# Interface mutations in a minibinder against an actinomycete globin

The starting design is a helical minibinder of 77 residues that lies across a helical face of its target, a globin domain-containing protein from Actinomycetes.

Target sequence: MASQDQRLLKESLDLVAPVADQLIAAFYQRLFTEHPEVRSMFPAAMETQRERLLNAVIALVTHFDQPENLLPALNSMGRRHELYGVSLGHYAAVGSALLATLQEFAGAAWSPAYEAAWARAYTFAAGTMMQAGALSGVEEEEPLAA

Starting binder sequence: GLAEEIRRLFVEMLESDNPEKVFDEIFDLIERAYESGKISRETAIKLFDILEYMFFKGYIKDDELMRELEETLKEIR

Predicted structure:
């Protein structure tokens, strides 16, 4: 599952790689349009945030066949997001916007297999971050089998 | 002091054969510093963000990121 998912993640990311900066910008535009309540959690200048998200996405895809390699970074991200006051709903909003934007940019090449792989990858990442952010008392689905 | 200790660990991480161990040490230090009130919430957020991004860059020294670290460390007494 994890190696198959990583292959699907790599394939779909490669489809959008030539326009990755545009994809990340569109992600934030979608997120802020659909969830205006999160806008204040981000700085006015977004260039650094876009760069960091792109590199985080690349790292997620690169390491997903051995996802334990991501745990130190995901734990730190979870703690940082908890300090921001990020909620379960905010993680859901980000995941929805990310998948919708990937689908938009991949176009006709997007498939149920790509969507499922990204959903599993995001569930793993967000779940890890929520545990590290001390979102105690919030039920969390176990990550899908790698 | 604290700023110097944090800087030393970040430099050590970029030079280490085992950067993930140093990553964990930096994480623990930032956490303790925040929990004890020695650094502000905003400073902790910035330090965690820098730490994470060094991981994503593969622990390759990046002059812009090091400048961001130094600016952030000025927030610490």
């Amino acid at each position: 599952m994890a190696s198959q998912d990583q292959r699907l993640l790599k394939e779909s990311l490669d489809l959008v790689a030539p326009v990755a900066d545009q994809l990340i910008a569109a992600f934030y535009q979608r997120l802020f349009t659909e969830h205006p309540e999160v806008r204040s959690m981000f700085p006015a200048a977004m260039e650094t945030q876009r760069e960091r998200l792109l590199n985080a996405v690349i790292a997620l895809v690169t390491h997903f066949d051995q996802p334990e390699n991501l745990l130190p970074a995901l734990n730190s991200m979870g703690r940082r997001h908890e300090l921001y006051g990020v909620s379960l709903g905010h993680y859901a909003a980000v995941g929805s916007a990310l998948l919708a934007t990937l689908q938009e940019f991949a176009g006709a090449a997007w498939s149920p297999a790509y969507e499922a792989a990204w959903a599993r990858a995001y569930t793993f990442a967000a779940g890890t971050m929520m545990q590290a952010g001390a979102l105690s008392g919030v039920e969390e689905e176990e990550p899908l089998a790698a | 002091g604290l700023a110097e200790e944090i800087r030393r660990l970040f430099v050590e991480m970029l030079e280490s054969d085992n950067p993930e161990k140093v990553f964990d040490e930096i994480f623990d230090l930032i956490e303790r510093a925040y929990e004890s009130g020695k650094i502000s919430r905003e400073t902790a957020i910035k330090l965690f963000d820098i730490l994470e991004y060094m991981f994503f860059k593969g622990y390759i020294k990046d002059d812009e990121l090091m400048r961001e670290l130094e600016e952030t460390l000025k927030e610490i007494r």

The binder's third helix supplies most of the interface. Its I45 and F48 pack around target R80 and L83, its E52 pairs with target R80, and its F55 and F56 lie against target A73. From the second helix, F23 and F27 cover target S76, while E31 and E35 form salt bridges with target R79.

All structures and binding outcomes here come from computational prediction, and none has been measured experimentally. Each step mutates the best design so far, called the incumbent.

## 1. Positions 20, 31, 35 and 49

Following E to S at position 20, E to N at 31, E to D at 35 and D to E at 49, the target is predicted to be bound better than by the starting design. Binder S20 gives up a marginal contact with target N69. Binder N31 trades a salt bridge to target R79 for a hydrogen bond, while D35 preserves its bridge to that arginine. The longer E49 still pairs with target R52 and rests on target R80. Pruning acids while keeping partners for these arginines may help, although no mutation is isolated. All four are carried forward.

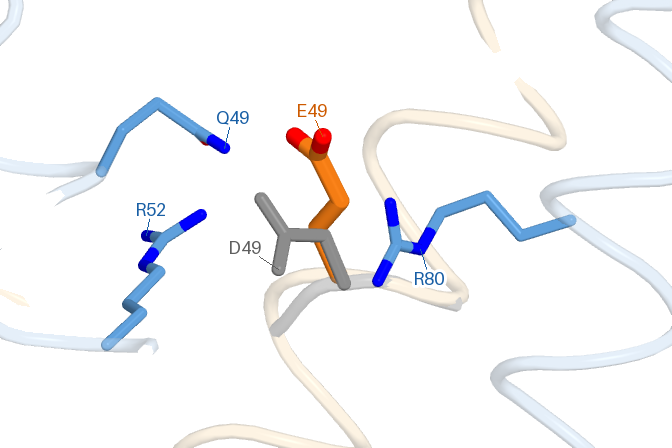
D to E at position 49 near target Q49, R52 and R80, with the old side chain gray, the new one orange and target residues blue. In every panel, a dashed line is a polar contact in that particular model; a bond that most other predictions lack is treated as absent in the text.

## 2. Positions 13, 38 and 61

Introduced together, M to F at position 13, K to R at 38 and K to I at 61 are a large setback for predicted binding. These first-helix and loop positions have no stable target contact before or after. Binder Y53 loses its hydrogen bond to target E51, but the contacts do not account for so large a decline. The incumbent stays.

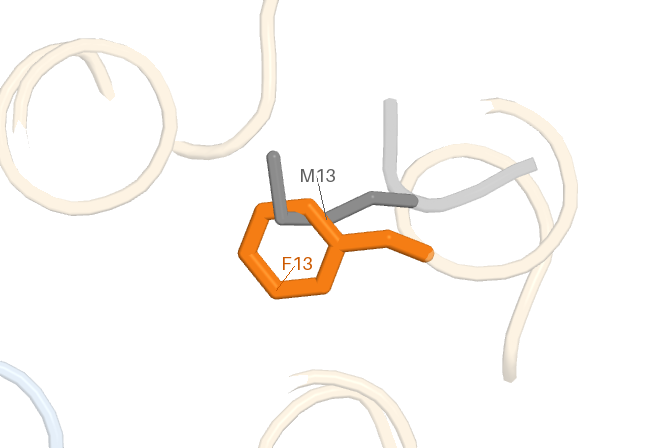
M to F at position 13, with no target residue near enough to draw.

## 3. Positions 45, 52, 53 and 68

If I to M at position 45, E to Q at 52, Y to F at 53 and E to D at 68 are engineered in, the target is expected to find the binder a far looser partner. The variant cannot be placed reliably. In the incumbent, E52 pairs with target R80 and hydrogen-bonds to target S76 and the M77 backbone. Glutamine lacks its charge, and phenylalanine lacks the hydroxyl that lets binder Y53 bond to target E51. Either loss may contribute, and the incumbent stands.

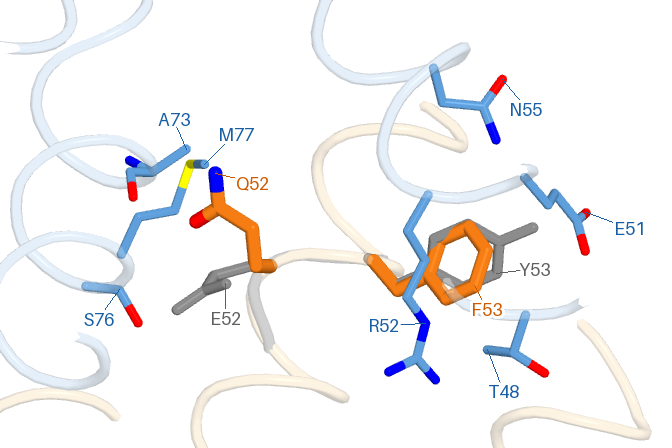
E to Q at position 52 and Y to F at 53, overlaid on the earlier pose near target R52, N55, S76 and M77.

## 4. Positions 23, 24 and 27

Introducing F to A at position 23, D to G at 24 and F to V at 27 raises predicted affinity. Binder A23 keeps target P72 but releases S76, G24 still only grazes target P72, and V27 keeps target S76 but releases N75 and R79.

Binder F48 leaves target L83 and gains packing and a backbone hydrogen bond at target S76. Binder E52 takes over the bridge to target R52 from E49, and Y53 loses its bond to target E51. Less bulk on the second helix plausibly lets the third settle more favorably. This variant becomes the incumbent.

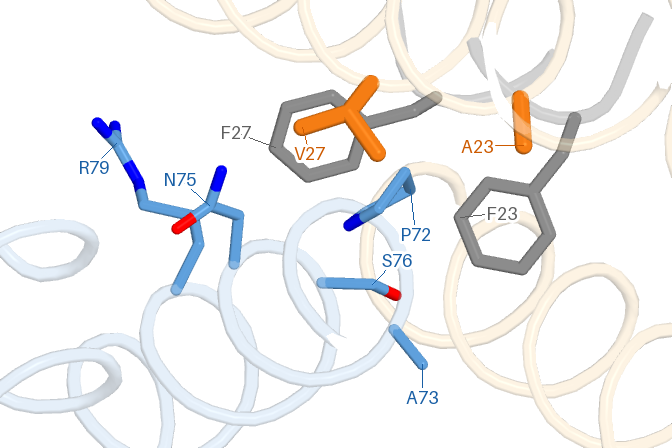
F to V at position 27 and F to A at 23, near target P72, N75, S76 and R79.

## 5. Positions 31, 49, 55 and 74

N to L at position 31, E to L at 49, F to Y at 55 and K to E at 74 yield a far looser binder in the model. The pose changes: binder L49 leaves target R80 and merely brushes target L88, while L31, Y55 and E74 make no lasting contact. Binder F55 had rested on target A59, H63 and A73, a largely nonpolar patch that may accommodate a hydroxyl poorly. The mutations are dropped.

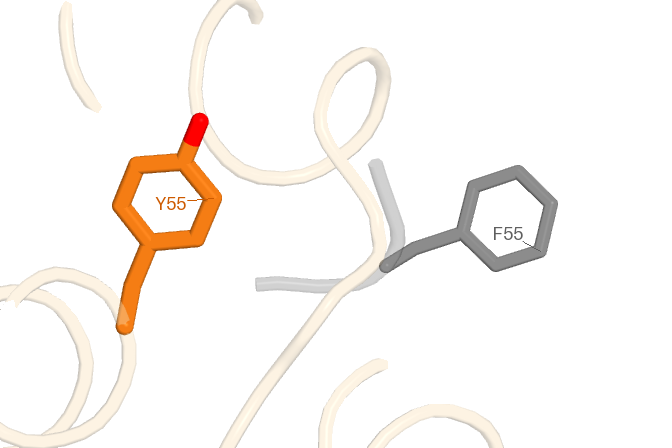
F to Y at position 55, with the old binder overlaid on the new pose and no target residue within drawing range.

## 6. Positions 35, 48 and 52

Following D to E at position 35, F to D at 48 and E to Y at 52, the target is predicted to be bound far worse than by the incumbent. No dependable pose emerges. Aspartate cannot reproduce the packing of binder F48 on target S76, R79 and R80, and tyrosine cannot replace the salt bridges from binder E52 to target R52 and R80. The center of the interface is probably disrupted, and the incumbent remains.

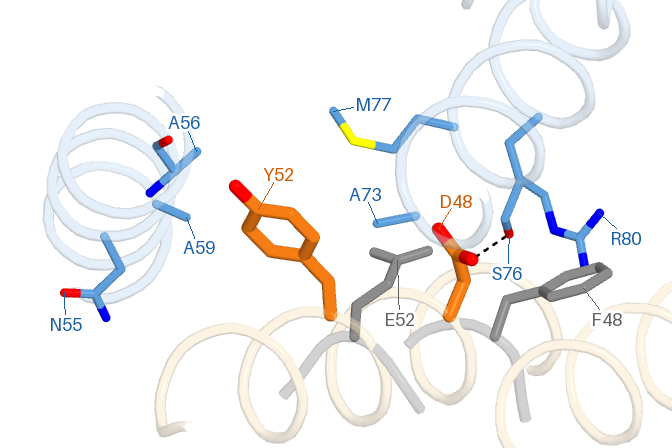
E to Y at position 52 and F to D at 48, near target S76, M77 and R80.

## 7. Positions 23, 51 and 55

Introduced into the incumbent, A to Q at position 23, L to V at 51 and F to W at 55 are a major setback for computed binding. Binder Q23 still meets target P72, V51 still grazes target S76, and W55 exchanges target H63 for L70. However, binder F48 loses its backbone bond to target S76, and E52 and Y53 disengage from target R52, which pairs with binder E49 instead. The added bulk may displace the third helix. None is kept.

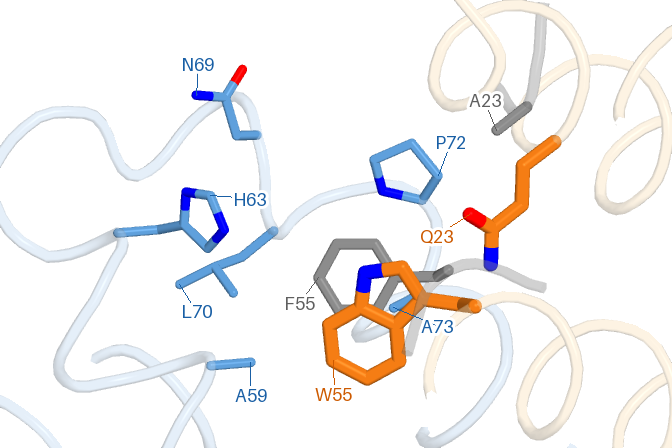
F to W at position 55 and A to Q at 23, near target A59, H63, L70, P72 and A73.

## 8. Positions 34, 45, 48 and 56

With Y to L at position 34, I to V at 45, F to N at 48 and F to L at 56, the target is expected to find the binder a much looser partner. Binder L34 adds target R79 to its L83 contact, and L56 retains target N55 and A56. Binder V45 no longer reaches target Y84, N48 loses target R79 and R80, and V27 leaves target S76. Every replacement is smaller, so reduced hydrophobic coverage is a likely cause. The incumbent holds.

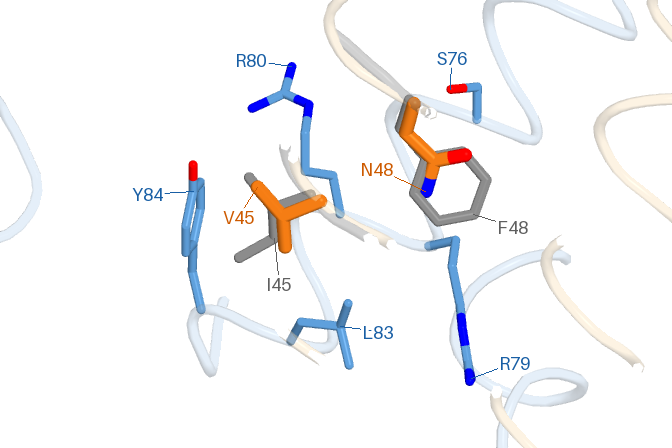
F to N at position 48 and I to V at 45, near target R79, R80, L83 and Y84.

## 9. Positions 45, 51 and 55

Introducing I to L at position 45, L to T at 51 and F to M at 55 lowers predicted affinity. Binder L45 preserves the packing on target R80, L83 and Y84, but T51 loses a faint contact with target S76, and M55 shifts from target A59 and H63 toward P72. The bridge to target R52 passes from binder E52 to E49. Retained hydrophobic character may limit the damage, but the variant is set aside.

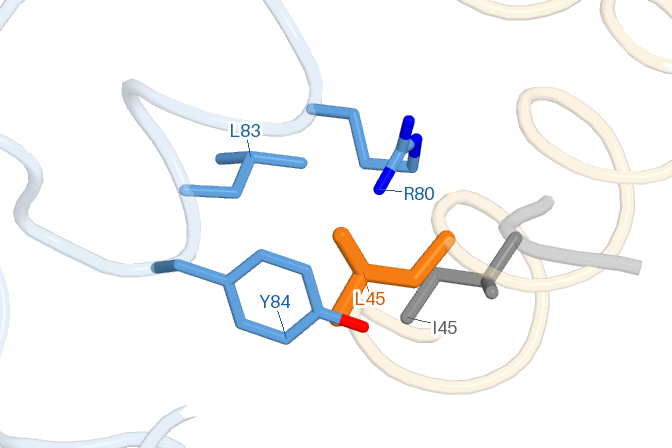
I to L at position 45, beside target R80, L83 and Y84.

## 10. Positions 34, 45, 52 and 55

Y to K at position 34, I to G at 45, E to H at 52 and F to G at 55 yield a far weaker predicted binder, with no trustworthy placement. The glycines remove side chains that packed around target L83 and A73, and may destabilize the third helix. Histidine also lacks the negative charge that paired binder E52 with target arginines. The incumbent is unchanged.

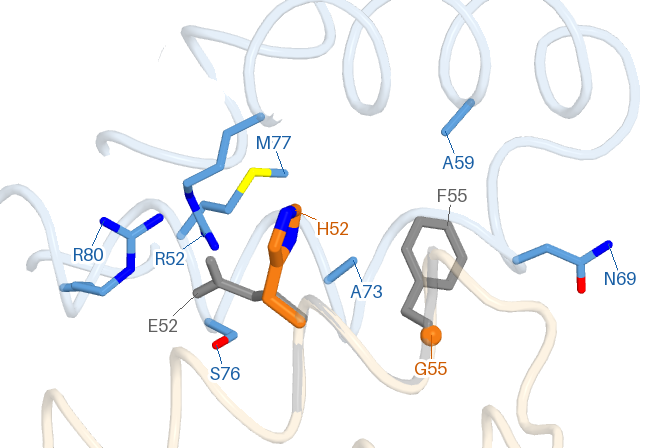
E to H at position 52 and F to G at 55, overlaid on the earlier pose near target R52, A59, A73 and R80.

## 11. Positions 35, 52 and 55

Following D to E at position 35, E to R at 52 and F to Y at 55, the target is predicted to be bound worse than by the incumbent. The binder adopts another pose, in which none of the new residues holds a target contact. An arginine at binder position 52 would face target R52 and R80 in the old pose, so repulsion could drive the move. The mutations are discarded.

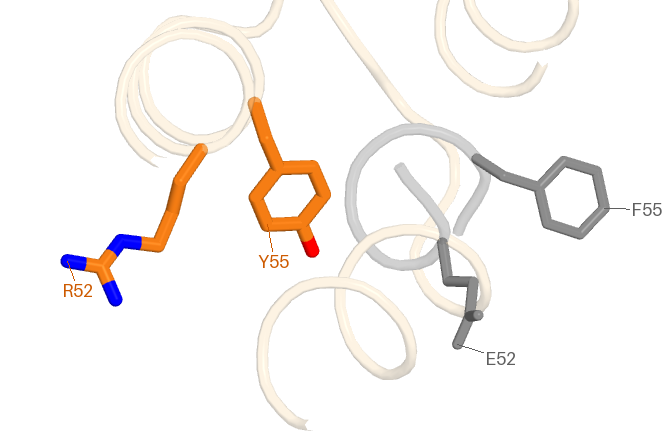
E to R at position 52 and F to Y at 55, with the old binder overlaid on the new pose and no target residue close enough to show.

## 12. Positions 23, 45, 52 and 55

Introduced together, A to I at position 23, I to T at 45, E to Q at 52 and F to L at 55 are a severe setback for modelled binding. The pose is unresolved. As in step 3, glutamine removes the charge facing target R80. Threonine also offers less nonpolar surface to target L83 and Y84, and leucine may cover the target A59 patch less fully. The incumbent is retained.

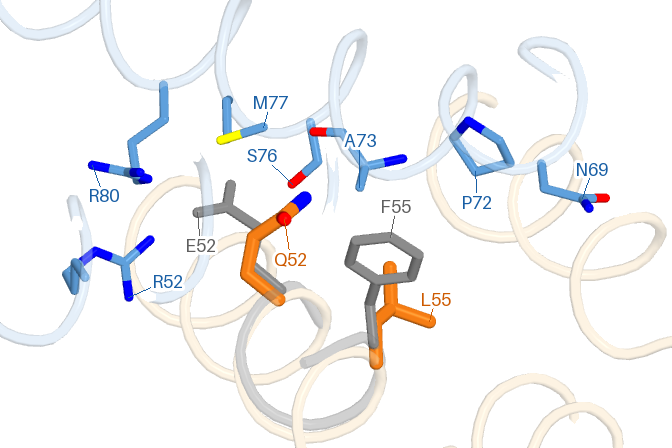
E to Q at position 52 and F to L at 55, overlaid on the earlier pose near target R52, A73, S76 and R80.

## 13. Positions 23, 27 and 49

If A to R at position 23, V to A at 27 and E to R at 49 are engineered in, the target is expected to find the binder a far looser partner. No convincing complex forms in the model. Binder E49 had rested on target R80, so arginine there probably meets like charge. Binder R23 also adds bulk by target P72, while A27 offers target S76 less surface. None is adopted.

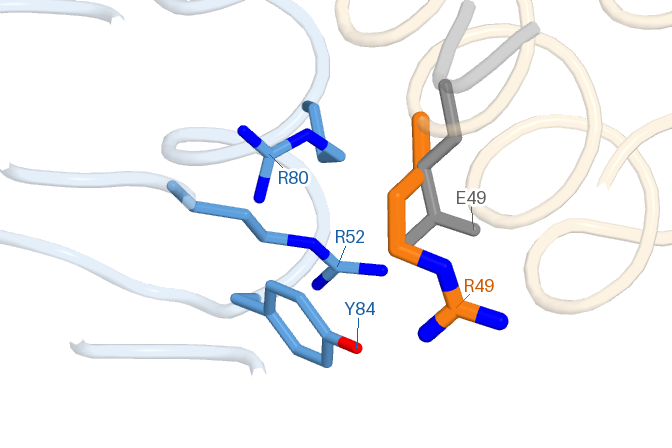
E to R at position 49, near target R52, R80 and Y84.

## 14. Positions 20, 24 and 25

Introducing S to K at position 20, G to K at 24 and E to K at 25 sharply lowers predicted affinity. Binder K20 gains a hydrogen bond to target N69, K24 loses a glancing contact with target P72, and position 25 stays clear of the target. These contacts do not explain the decline, though added positive charge may suit this arginine-rich site poorly. The incumbent stays.

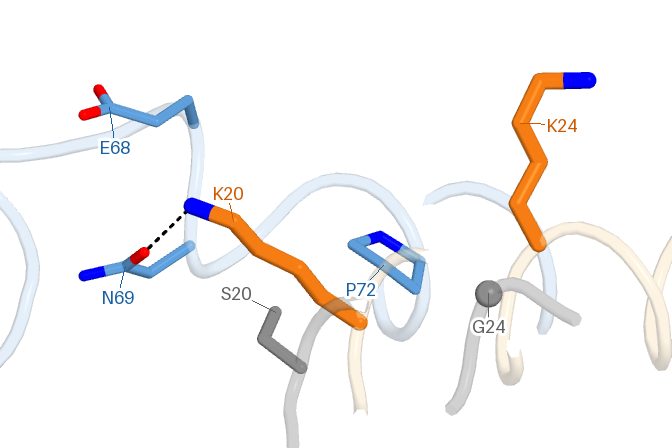
S to K at position 20 and G to K at 24, near target E68, N69 and P72.

## 15. Positions 23, 34 and 44

A to Y at position 23, Y to A at 34 and A to F at 44 yield a much looser binder by prediction, with no reliable pose. Tyrosine restores aromatic bulk opposite target P72. At target L83, the packing ring of binder Y34 disappears, and a ring appears where binder A44 made only slight contact. Crowding and lost packing are both plausible. The incumbent stands.

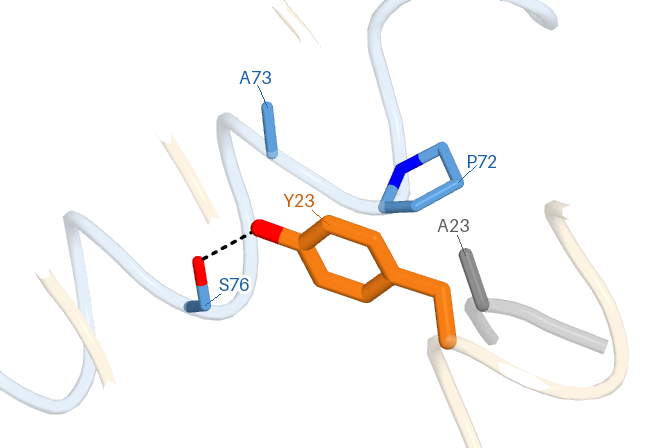
A to Y at position 23, near target P72, A73 and S76.

## 16. Positions 27, 53 and 56

Following V to A at position 27, Y to I at 53 and F to T at 56, the target is predicted to be bound far worse than by the incumbent. Binder A27 falls short of target S76, I53 only skims target R52, and T56 keeps target N55 but loses A56. Binder E52 again cedes its bridge with target R52 to E49. The smaller side chains appear to leave the interface underfilled, and they are not kept.

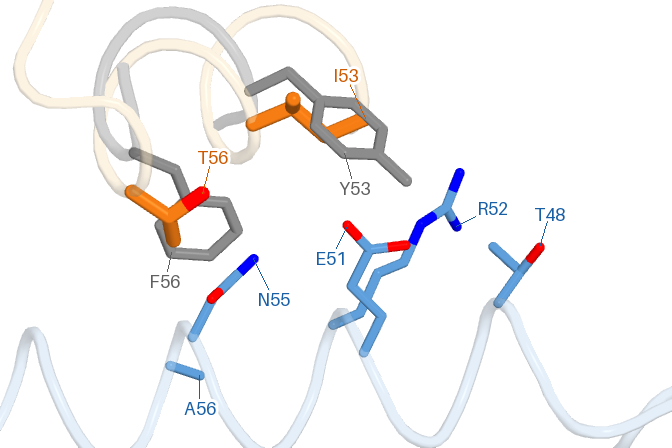
F to T at position 56 and Y to I at 53, near target E51, R52, N55 and A56.

## 17. Positions 24, 31, 35 and 62

Introduced into the incumbent, G to K at position 24, N to L at 31, D to E at 35 and D to E at 62 are a large setback for predicted binding. Binder K24 and L31 pack on target P72 and R79 respectively, while E62 stays off the target. However, binder E35 loses the bridge to target R79, E52 loses its bridge to target R52, and F55 leaves target A59. The new packing seems insufficient compensation, and the incumbent remains.

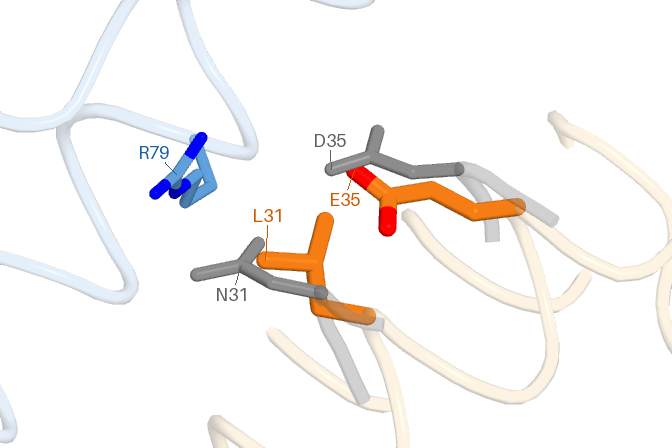
N to L at position 31 and D to E at 35, beside target R79.

## 18. Positions 35, 48, 55 and 56

With D to Q at position 35, F to D at 48, F to T at 55 and F to H at 56, the target is expected to find the binder a far looser partner. Its placement is uncertain. Glutamine removes the charge paired with target R79, and polar residues replace the phenylalanines covering target S76, A73 and A56, probably stripping away much of the hydrophobic interface. The mutations are not retained.

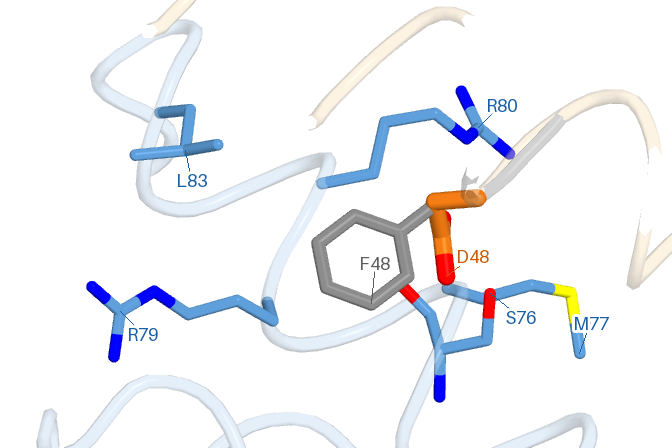
F to D at position 48, overlaid on the earlier pose near target S76, R79, R80 and L83.

## Final design and what the target favors

The best design is that of step 4, which also carries the mutations of step 1. Its predicted binding is far better than the starting design's, and its interface is modelled with confidence.

Final binder sequence: GLAEEIRRLFVEMLESDNPSKVAGEIVDLINRAYDSGKISRETAIKLFEILEYMFFKGYIKDDELMRELEETLKEIR

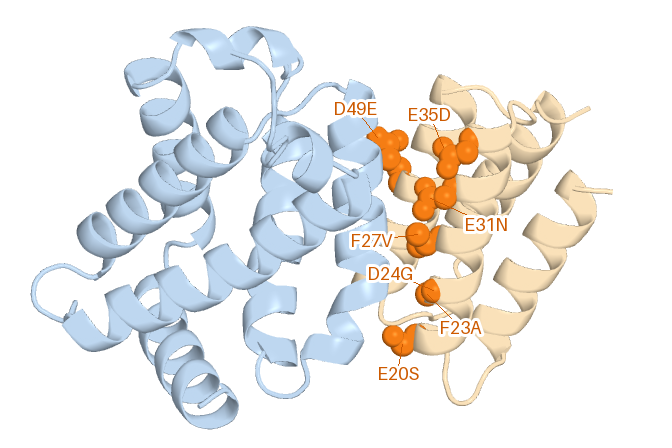
The final complex, with the target pale blue, the binder pale orange and side chains that differ from the start as orange spheres.

Because mutations always come in groups, the preferences at single positions are inferences. The predictions favor a glutamate at binder position 52, bridging target R52 and R80 and hydrogen-bonding to target S76 and the M77 backbone. Every variant that replaces it fares worse. Binder D35 pairs with target R79, and binder E49 lies against target R80.

Around these acids, the predictions favor substantial hydrophobic side chains: binder Y34 and I45 at target L83, F48 across target S76, R79 and R80, Y53 on target R52, F55 on target A59, H63 and A73, and F56 on target N55 and A56. Binder R41 adds a hydrogen bond to the target L83 backbone. Opposite target P72 and S76, compact residues are preferred, namely binder A23, G24 and V27.

The predictions argue against added positive charge at binder positions 20, 24, 25, 49 and 52, renewed bulk at 23, trimming 27 to alanine, and smaller or more polar replacements for the third helix's aromatic residues. At binder position 55, neither larger rings nor smaller side chains appear in any variant that matches the phenylalanine design.